# Side-chain swaps in an antibody Fv against a Moraxella VRR-NUC protein

The surface covered by this antibody Fv lies where the N-terminal helix of a Moraxella VRR-NUC domain-containing protein runs into a loop, beside a helix near the C-terminus. It mixes aromatic and aliphatic side chains with charged ones.

Target sequence: MSEDSEQKAIISWARWQPLFDLGMAGMIADYLHHSPNGGARSGREGANFKRMGTKAGFPDLFLFIPHGGYHGLFIELKAPKGKTKDGKHKQAGKVSELQQAMIDRLNAQGYKAVVAYGATGAIDEIKAYLGINEV

Starting Fv: VH: QVQLQQSGAELVRAGSSVKMSCKASGYTLTRSILNWVKQRPGQGLEWIGYIVTGPGYTSYNEKFKGKTTLTVDRSSSTAYMQLRSLTSEDAAVYFCARLPSRRRKGSAFDLDSWGQGTTLTVSS VL: DIQMTQTTSSLSASLGDRVTISCRASQDVYKFVNWYQQKPDGTVKLLIYYAKNLESGVPSRFSGSGSGTDYSLTISNLEHEDIATYFCQQPFDDVITFGGGTKLEIK

In silico complex, binder last:
């Protein structure tokens, strides 16, 4: 599965996860933001976003719920290991130097910033961050 | 054990309204999401909407907005669905079903407990 | 809305058989497919979630598979209690849709 496919799986899961056990209204998905980073862009578009303050390596997901002494949870999502459509093995995605540097900066500022592999990894990090169990 | 007990069959005139019930037991009603599903003979199942039974928030399939109202009475652990302006198209079996608070990958809209269904017949 | 199509509306099989029920989504649903069993008395039970995961308490003779737009439910060692109608359902989109159902009869 691609990173995009895994992210869609995270959002579909989060849409149906109520927060009333934490005393909050709504669902996890209501507080889980996707930063639409990257994608194919012209050099002119890329330069404009940089002038507007877009940060290279910024994590894909932000859970804007302060919890456990942290200001929020950032997740850099990477594709898990898997197979291609024709049965060949696919390696897990890799964290770039820019991505690691941003993760380090976020952690230093009192956020929790992590790398997660696939939807399962990201869901586990969200559950651990919120301290929630299955019911 | 989780149980959802629905009210009995209804025979109602076209143009009028009906209100059916779904009584929950074996779990804390206010910590769940309760869904309603329509089944017409020879048709599939249609999702109507849900109510978050604690705060009372509702969400409806657009097809059923204006047709349905979902409510809950917390003191009796009973959810209600009202259908208005009945036509022959509303004649169906209606189910209530629980959406559990599951936290694992793929736990999206997995309705784990269903009521027995309420049959609605609409007379002209 | 995402349409879920079960082209086989009814299926007849013998005790002990292995049967496969198919479900096709109108677009990729990324393995977000659930399967439900509706017994003749009308009672409904969740069998499979996320294409292949067996719900607790469901016999292991039930299994699910598929990806993309094509999904299936397989019942091995068919038993009399498996007489039911089987529905697929996609929870991927914010409008939930079900297949039309496949009625299983045992001859």
């Amino acid at each position: 599965m691609s990173e995009d496919s895994e992210q869609k799986a995270i959002i579909s899961w989060a849409r149906w996860q109520p927060l009333f056990d934490l005393g909050m209204a709504g669902m996890i998905a209501d507080y889980l933001h996707h930063s639409p980073n990257g994608g194919a862009r012209s050099g002119r578009e890329g330069a404009n976003f940089k002038r507007m303050g877009t940060k290279a390596g910024f994590p894909d997901l932000f859970l804007f719920i302060p919890h456990g002494g942290y200001h929020g949870l950032f997740i850099e999502l990477k594709a898990p290991k898997g197979k291609t459509k024709d049965g060949k093995h696919k390696q897990a995605g890799k964290v770039s130097e820019l991505q690691q540097a941003m993760i380090d900066r976020l952690n230093a500022q009192g956020y929790k910033a992590v790398v997660a592999y696939g939807a399962t990894g990201a869901i586990d990090e969200i559950k651990a961050y919120l301290g929630i169990n299955e019911v | 054990q989780v149980q959802l007990q629905q009210s009995g069959a209804e025979l109602v005139r076209a143009g009028s309204s009906v209100k059916m019930s779904c009584k929950a037991s074996g779990y804390t009603l206010t910590r769940s999401i309760l869904n309603w599903v329509k089944q017409r003979p020879g048709q599939g199942l249609e999702w109507i909407g849900y109510i978050v039974t604690g705060p009372g928030y509702t969400s409806y399939n657009e097809k059923f907005k204006g047709k349905t109202t979902l409510t809950v009475d917390r003191s009796s652990s009973t959810a209600y669905m009202q259908l208005r302006s009945l036509t022959s198209e509303d004649a169906a079996v209606y189910f209530c079903a629980r959406l559990p608070s599951r936290r694992r990958k793929g736990s999206a809209f997995d309705l784990d407990s269903w009521g027995q269904g309420t049959t609605l017949t609409v007379s002209s | 809305d995402i349409q879920m199509t079960q082209t086989t509306s009814s299926l007849s099989a013998s005790l002990g058989d292995r049967v496969t029920i198919s479900c096709r989504a109108s677009q990729d649903v990324y393995k977000f497919v659930n399967w439900y069993q509706q017994k003749p008395d009308g009672t409904v039970k969740l069998l499979i979630y996320y294409a292949k995961n067996l719900e607790s308490g469901v016999p292991s003779r039930f299994s699910g598979s598929g990806s993309g737009t094509d999904y299936s439910l397989t019942i091995s060692n068919l038993e009399h209690e498996d007489i039911a109608t089987y529905f697929c359902q996609q929870p991927f989109d914010d409008v939930i849709t079900f297949g039309g159902g496949t009625k299983l009869e045992i001859k």

All structures and binding outcomes here came from computation, and none was measured. Numbering runs sequentially along each chain. Antibody residues are marked VH or VL, and unmarked residues belong to the target.

In the starting model, VH Tyr50, Leu99 and Phe109 and VL Ile96 gathered around the target's Trp16. CDR-L1 and CDR-L3 lay along the N-terminal helix, while CDR-H1 and CDR-H2 covered the loop around Pro18 and Phe20. Each round made one or more swaps in the parent, the best design up to that point, and was judged against it.

## Round 1: VH F109Y

VH Phe109, in CDR-H3, rested against Trp16, and the swap added a hydroxyl to its ring. Predicted affinity decreased, and the variant could not be placed on the target with confidence. The hydroxyl may have lacked room or a hydrogen-bonding partner in these nonpolar surroundings.

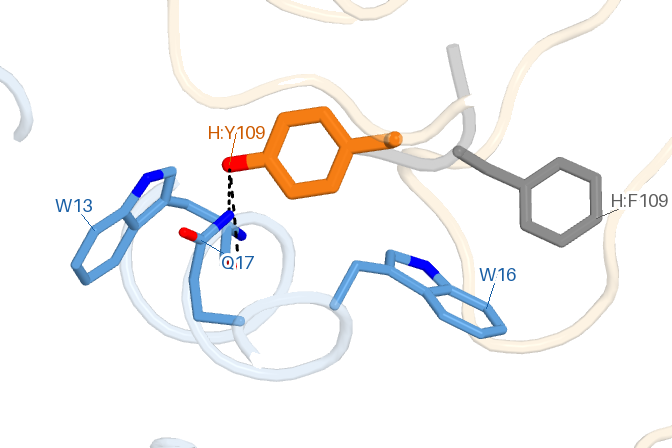
VH F109Y near Trp13, Trp16 and Gln17, with the old side chain gray, the new one orange and target residues blue. Only one of the repeated predictions is pictured each time, with dashes for its possible hydrogen bonds; the text counts only contacts that most of the models share.

## Round 2: VH S107R

VH Ser107, also in CDR-H3, only grazed Trp13 and Gln17. Arginine there was predicted to destabilize the complex. No reliable binding mode emerged, perhaps because a long, charged side chain was hard to accommodate so close to the target.

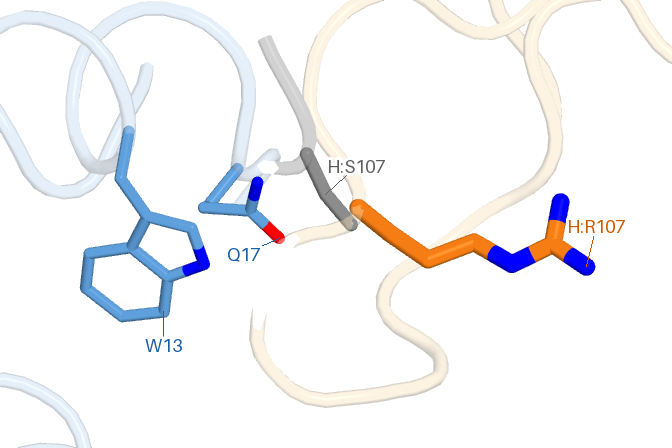
VH S107R beside the target's Trp13 and Gln17.

## Round 3: VL F92W

In CDR-L3, VL Phe92 lay against Lys8 and made backbone hydrogen bonds to Ser12 and Arg15. With tryptophan, the modelled interface deteriorated and the pose became uncertain. The larger indole might have pushed the loop away from the helix and strained those bonds.

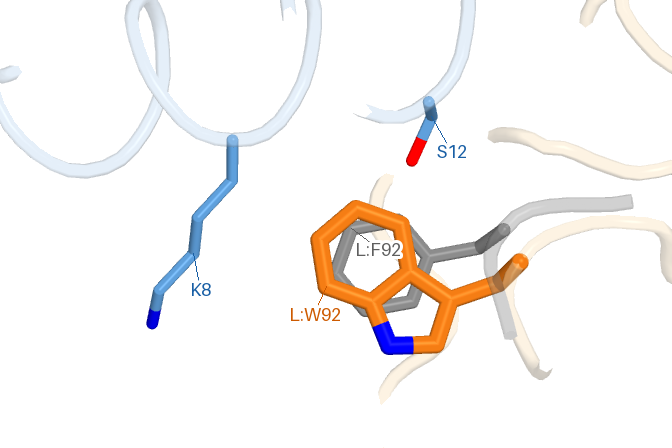
VL F92W with Lys8 and Ser12 of the target.

## Round 4: VL F92L

Leucine, smaller and aliphatic, next replaced the same ring beside Lys8. Predicted binding was reduced, again without a dependable pose. Taken with the tryptophan result, this suggested that the site suited the size and flat shape of a phenyl ring.

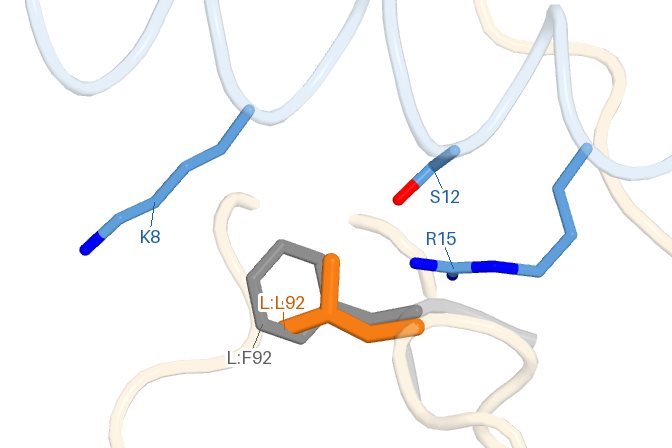
VL F92L alongside Lys8, Ser12 and Arg15.

## Round 5: VH R104N

VH Arg104 in CDR-H3 made only glancing contact with Trp13 and Glu134. Predicted affinity fell with asparagine, and the model settled on no convincing placement. Such light contacts explained little, although losing a positive charge near Glu134 could have mattered.

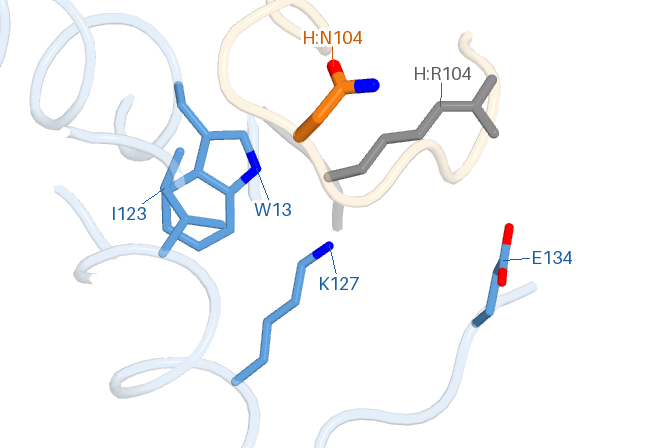
VH R104N among Trp13, Ile123, Lys127 and Glu134.

## Round 6: VL D93M

VL Asp93 sat in CDR-L3, just within reach of Arg15. Methionine was predicted to destabilize the complex, whose arrangement was left in doubt. The aspartate may have offered longer-range attraction to the arginine or helped shape its own loop.

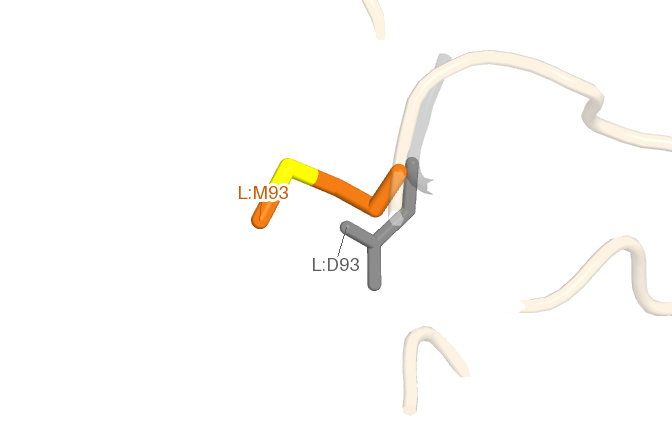
VL D93M laid onto the parent's pose, with no target residue close enough to be drawn.

## Round 7: VL D94F

The neighbouring VL Asp94 leaned directly on Arg15. Phenylalanine in its place reduced predicted binding and yielded no trustworthy pose. Aromatic rings can stack on arginine, but here a small acidic group was probably the better match for this positive patch.

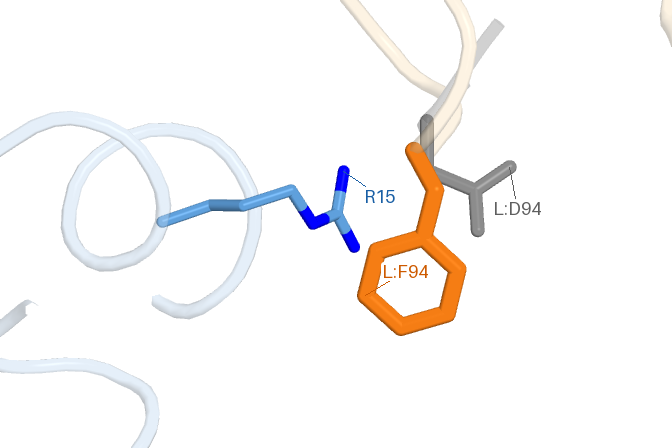
VL D94F next to the target's Arg15.

## Round 8: VH Y50W

VH Tyr50 in CDR-H2 formed part of the cluster around Trp16. The modelled interface deteriorated when it became tryptophan, and the Fv's position was unresolved. A second indole may have been too bulky for an already crowded site.

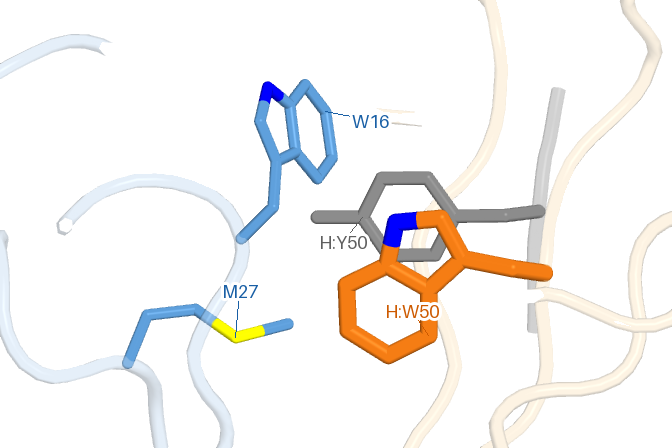
VH Y50W with the target's Trp16 and Met27.

## Round 9: VL Y30N

In CDR-L1, VL Tyr30 covered Ser5 and Lys8 and hydrogen-bonded to the lysine. Asparagine left predicted binding essentially unchanged. It hydrogen-bonded to both the side chain and the backbone of Ser5, while VH Arg103 lost contact with Glu134. The new bonds apparently offset the losses, suggesting that the ring was dispensable. The starting Fv remained the parent.

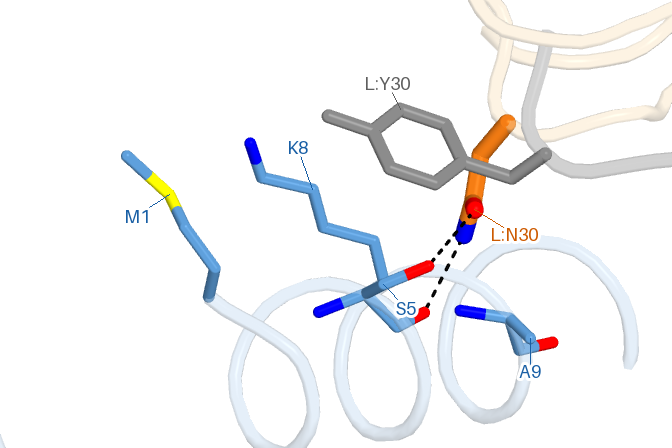
VL Y30N near Met1, Ser5, Lys8 and Ala9.

## Round 10: VL I96E

VL Ile96 reached from CDR-L3 to touch Trp16. Predicted affinity decreased with glutamate, and no well-defined complex resulted. Burying a carboxylate means stripping away its water, a cost that this hydrophobic cluster was unlikely to repay.

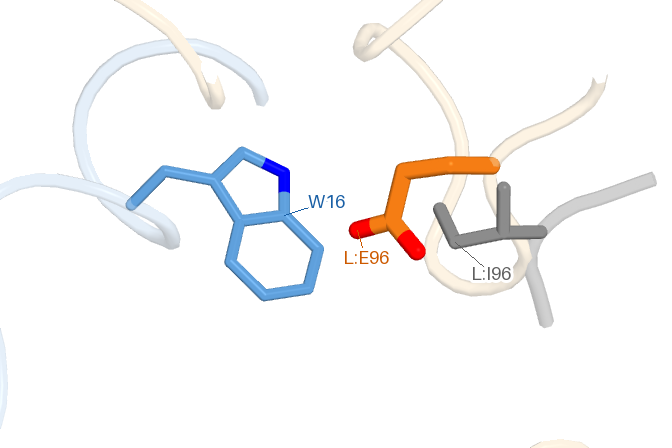
VL I96E beside the target's Trp16.

## Round 11: VH S107P

Proline replaced VH Ser107, the residue that skimmed Trp13 and Gln17. Predicted affinity increased greatly, and the variant became the parent.

VH Pro107 nestled against Ala9 and Ile123, bridging the N-terminal and C-terminal helices. Elsewhere, VH Ile33 reached Trp16, VH Ser101 gained a backbone hydrogen bond to Gln17, and VH Arg102 bonded to the backbone of Pro18. Contacts were lost between VH Arg31 and Phe20, VH Ile33 and Met27, and VH Arg103 and Glu134.

Unlike arginine, proline is compact and nonpolar, which plausibly suited this patch. Its ring also restricts the backbone and may have held CDR-H3 in a favorable shape.

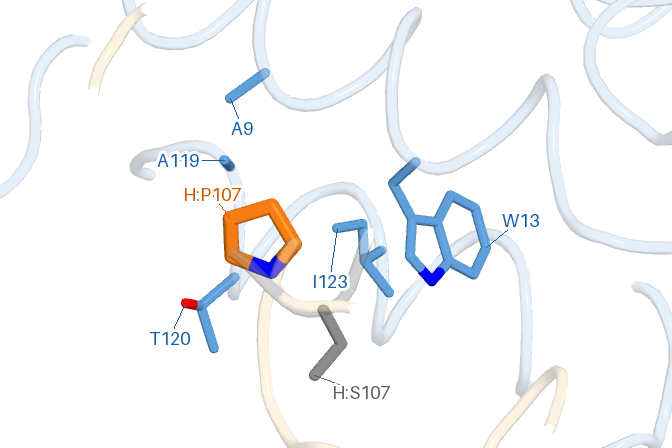
VH S107P near Ala9, Trp13, Thr120 and Ile123, with the old binder laid onto the new pose.

## Round 12: VH P55L

VH Pro55 in CDR-H2 sat against Phe20. The swap to leucine was predicted to destabilize the complex and was dropped. Leucine still touched Phe20, but VH Tyr57 came away from Ala25. Proline may have been setting the turn that positioned this tyrosine.

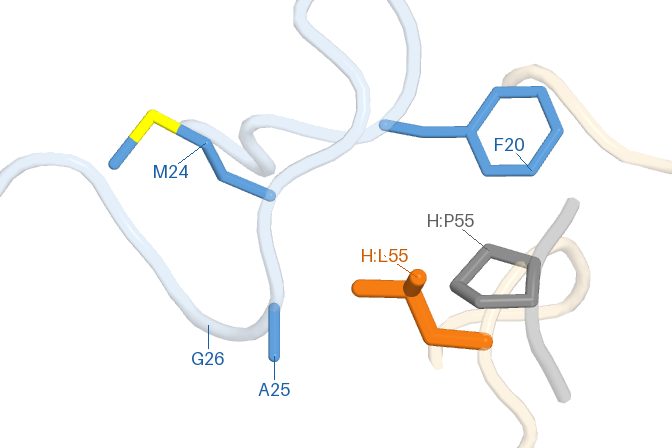
VH P55L with Phe20, Met24, Ala25 and Gly26.

## Round 13: VL Y30V

VL Tyr30, still touching Ser5 and bonded to Lys8, was changed to valine. The modelled interface improved, and this swap joined VH S107P in the parent. Valine gave up Lys8 and packed against Met1 and Ser5. Since asparagine had been neutral in the earlier parent, shrinking the residue was probably not enough, and nonpolar contact at the start of the helix may have supplied the gain.

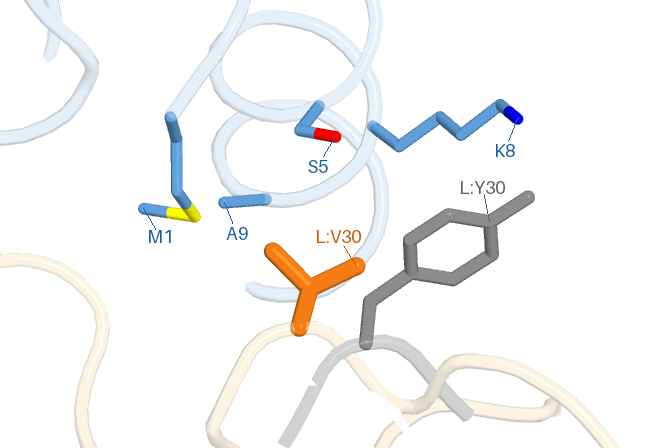
VL Y30V beside Met1, Ser5, Lys8 and Ala9.

## Round 14: VH G54W/L99F

VH Gly54 in CDR-H2 brushed Phe20, and VH Leu99 in CDR-H3 contacted Trp16. With both enlarged to aromatics, predicted binding stayed about level, so the parent was retained.

The new tryptophan still hardly met Phe20, and the phenylalanine kept the Trp16 contact. VH Arg31 regained Phe20 as VH Thr30 and Pro55 left it, the proline moving to Ala25. VH Arg102 gained a hydrogen bond to Gln17, while VH Ile33 lost Trp16. The added bulk seemed to redistribute contacts without net benefit, though neither swap was tested alone.

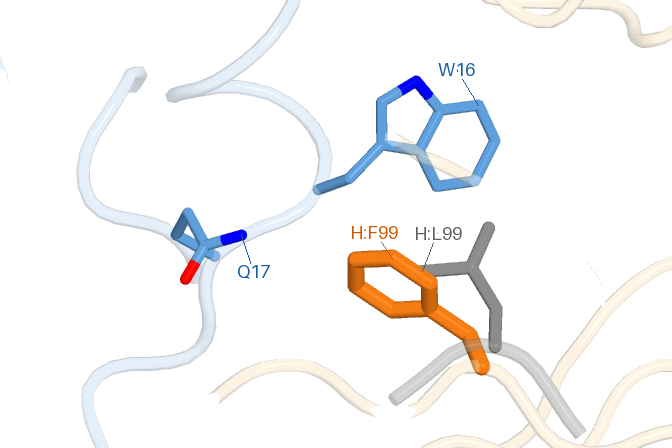
VH L99F with the target's Trp16 and Gln17.

## Round 15: VH P107S/F109L

This pair restored serine at VH Pro107, which touched Ala9 and Ile123, and put leucine at VH Phe109, which by now touched Ser12, Trp13 and Trp16. Predicted binding was reduced, and neither swap was kept.

Serine only skirted Trp13 and Ile123, while leucine held both tryptophans but lost Ser12. Given round 11, removing the proline was the likelier cause, but the effect of leucine could not be separated.

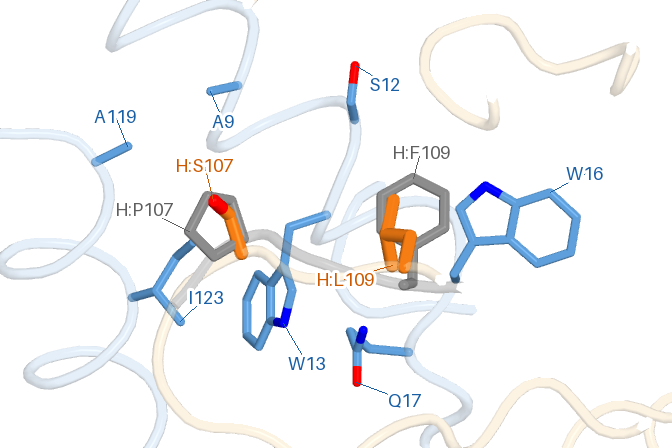
VH P107S/F109L among Ala9, Ser12, Trp13, Trp16 and Ile123.

## Round 16: VH R31G/F109I

VH Arg31 in CDR-H1 formed a salt bridge with Asp21, and VH Phe109 lay against Ser12, Trp13 and Trp16. Together, glycine and isoleucine were predicted to stabilize the complex, and both were carried forward.

Glycine lost the salt bridge and only lightly met Pro18. Isoleucine, like leucine, kept both tryptophans, but this time VH Pro107 was still present. A compact hydrophobe may have fitted better, or glycine may have relaxed CDR-H1. The contacts alone did not explain the gain, and neither swap could be credited individually.

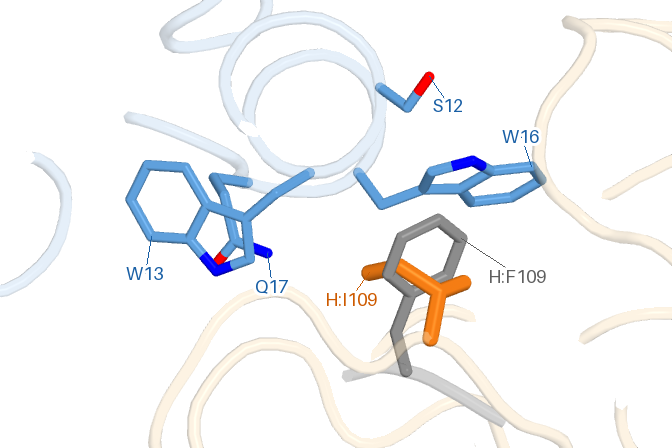
VH F109I near Ser12, Trp13, Trp16 and Gln17.

## The resulting Fv

The best design carried VH R31G/S107P/F109I and VL Y30V. Its predicted binding was greatly improved over the start, and its interface was modelled with confidence. Asp21 had a salt-bridge partner in VH Arg102 despite the loss of VH Arg31.

Final Fv: VH: QVQLQQSGAELVRAGSSVKMSCKASGYTLTGSILNWVKQRPGQGLEWIGYIVTGPGYTSYNEKFKGKTTLTVDRSSSTAYMQLRSLTSEDAAVYFCARLPSRRRKGPAIDLDSWGQGTTLTVSS VL: DIQMTQTTSSLSASLGDRVTISCRASQDVVKFVNWYQQKPDGTVKLLIYYAKNLESGVPSRFSGSGSGTDYSLTISNLEHEDIATYFCQQPFDDVITFGGGTKLEIK

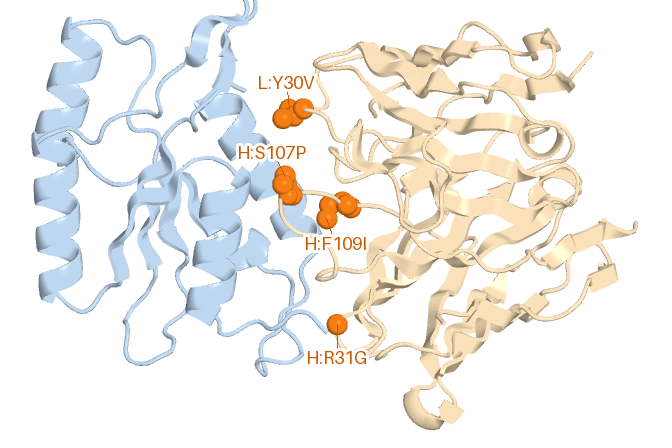
The whole final complex, with the target pale blue, the binder pale orange and side chains that differ from the start as orange spheres.

## What the predictions favored on this target

The predictions favored a hydrophobic core around Trp16, built from VH Ile33, Tyr50, Leu99 and Ile109 and VL Ile96, with VH Ile109 also meeting Trp13. Beside it, they strongly preferred a compact, rigid proline at VH 107, against Ala9 and Ile123.

Along the N-terminal helix, they favored a small hydrophobe at VL 30 for Met1 and Ser5, and phenylalanine at VL 92 for Lys8 and Ser12. On the target's loop, VH Pro55 covered Phe20, while VH Ser101 and Arg102 supplied polar bonds to Gln17, Pro18 and Asp21.

The models disfavored added polarity or charge beside Trp16, tryptophan at VH 50, resizing VL Phe92, arginine at VH 107 and leucine at VH 55. They also favored keeping VH Arg104 and VL Asp93 and Asp94, although each was tested with only one replacement.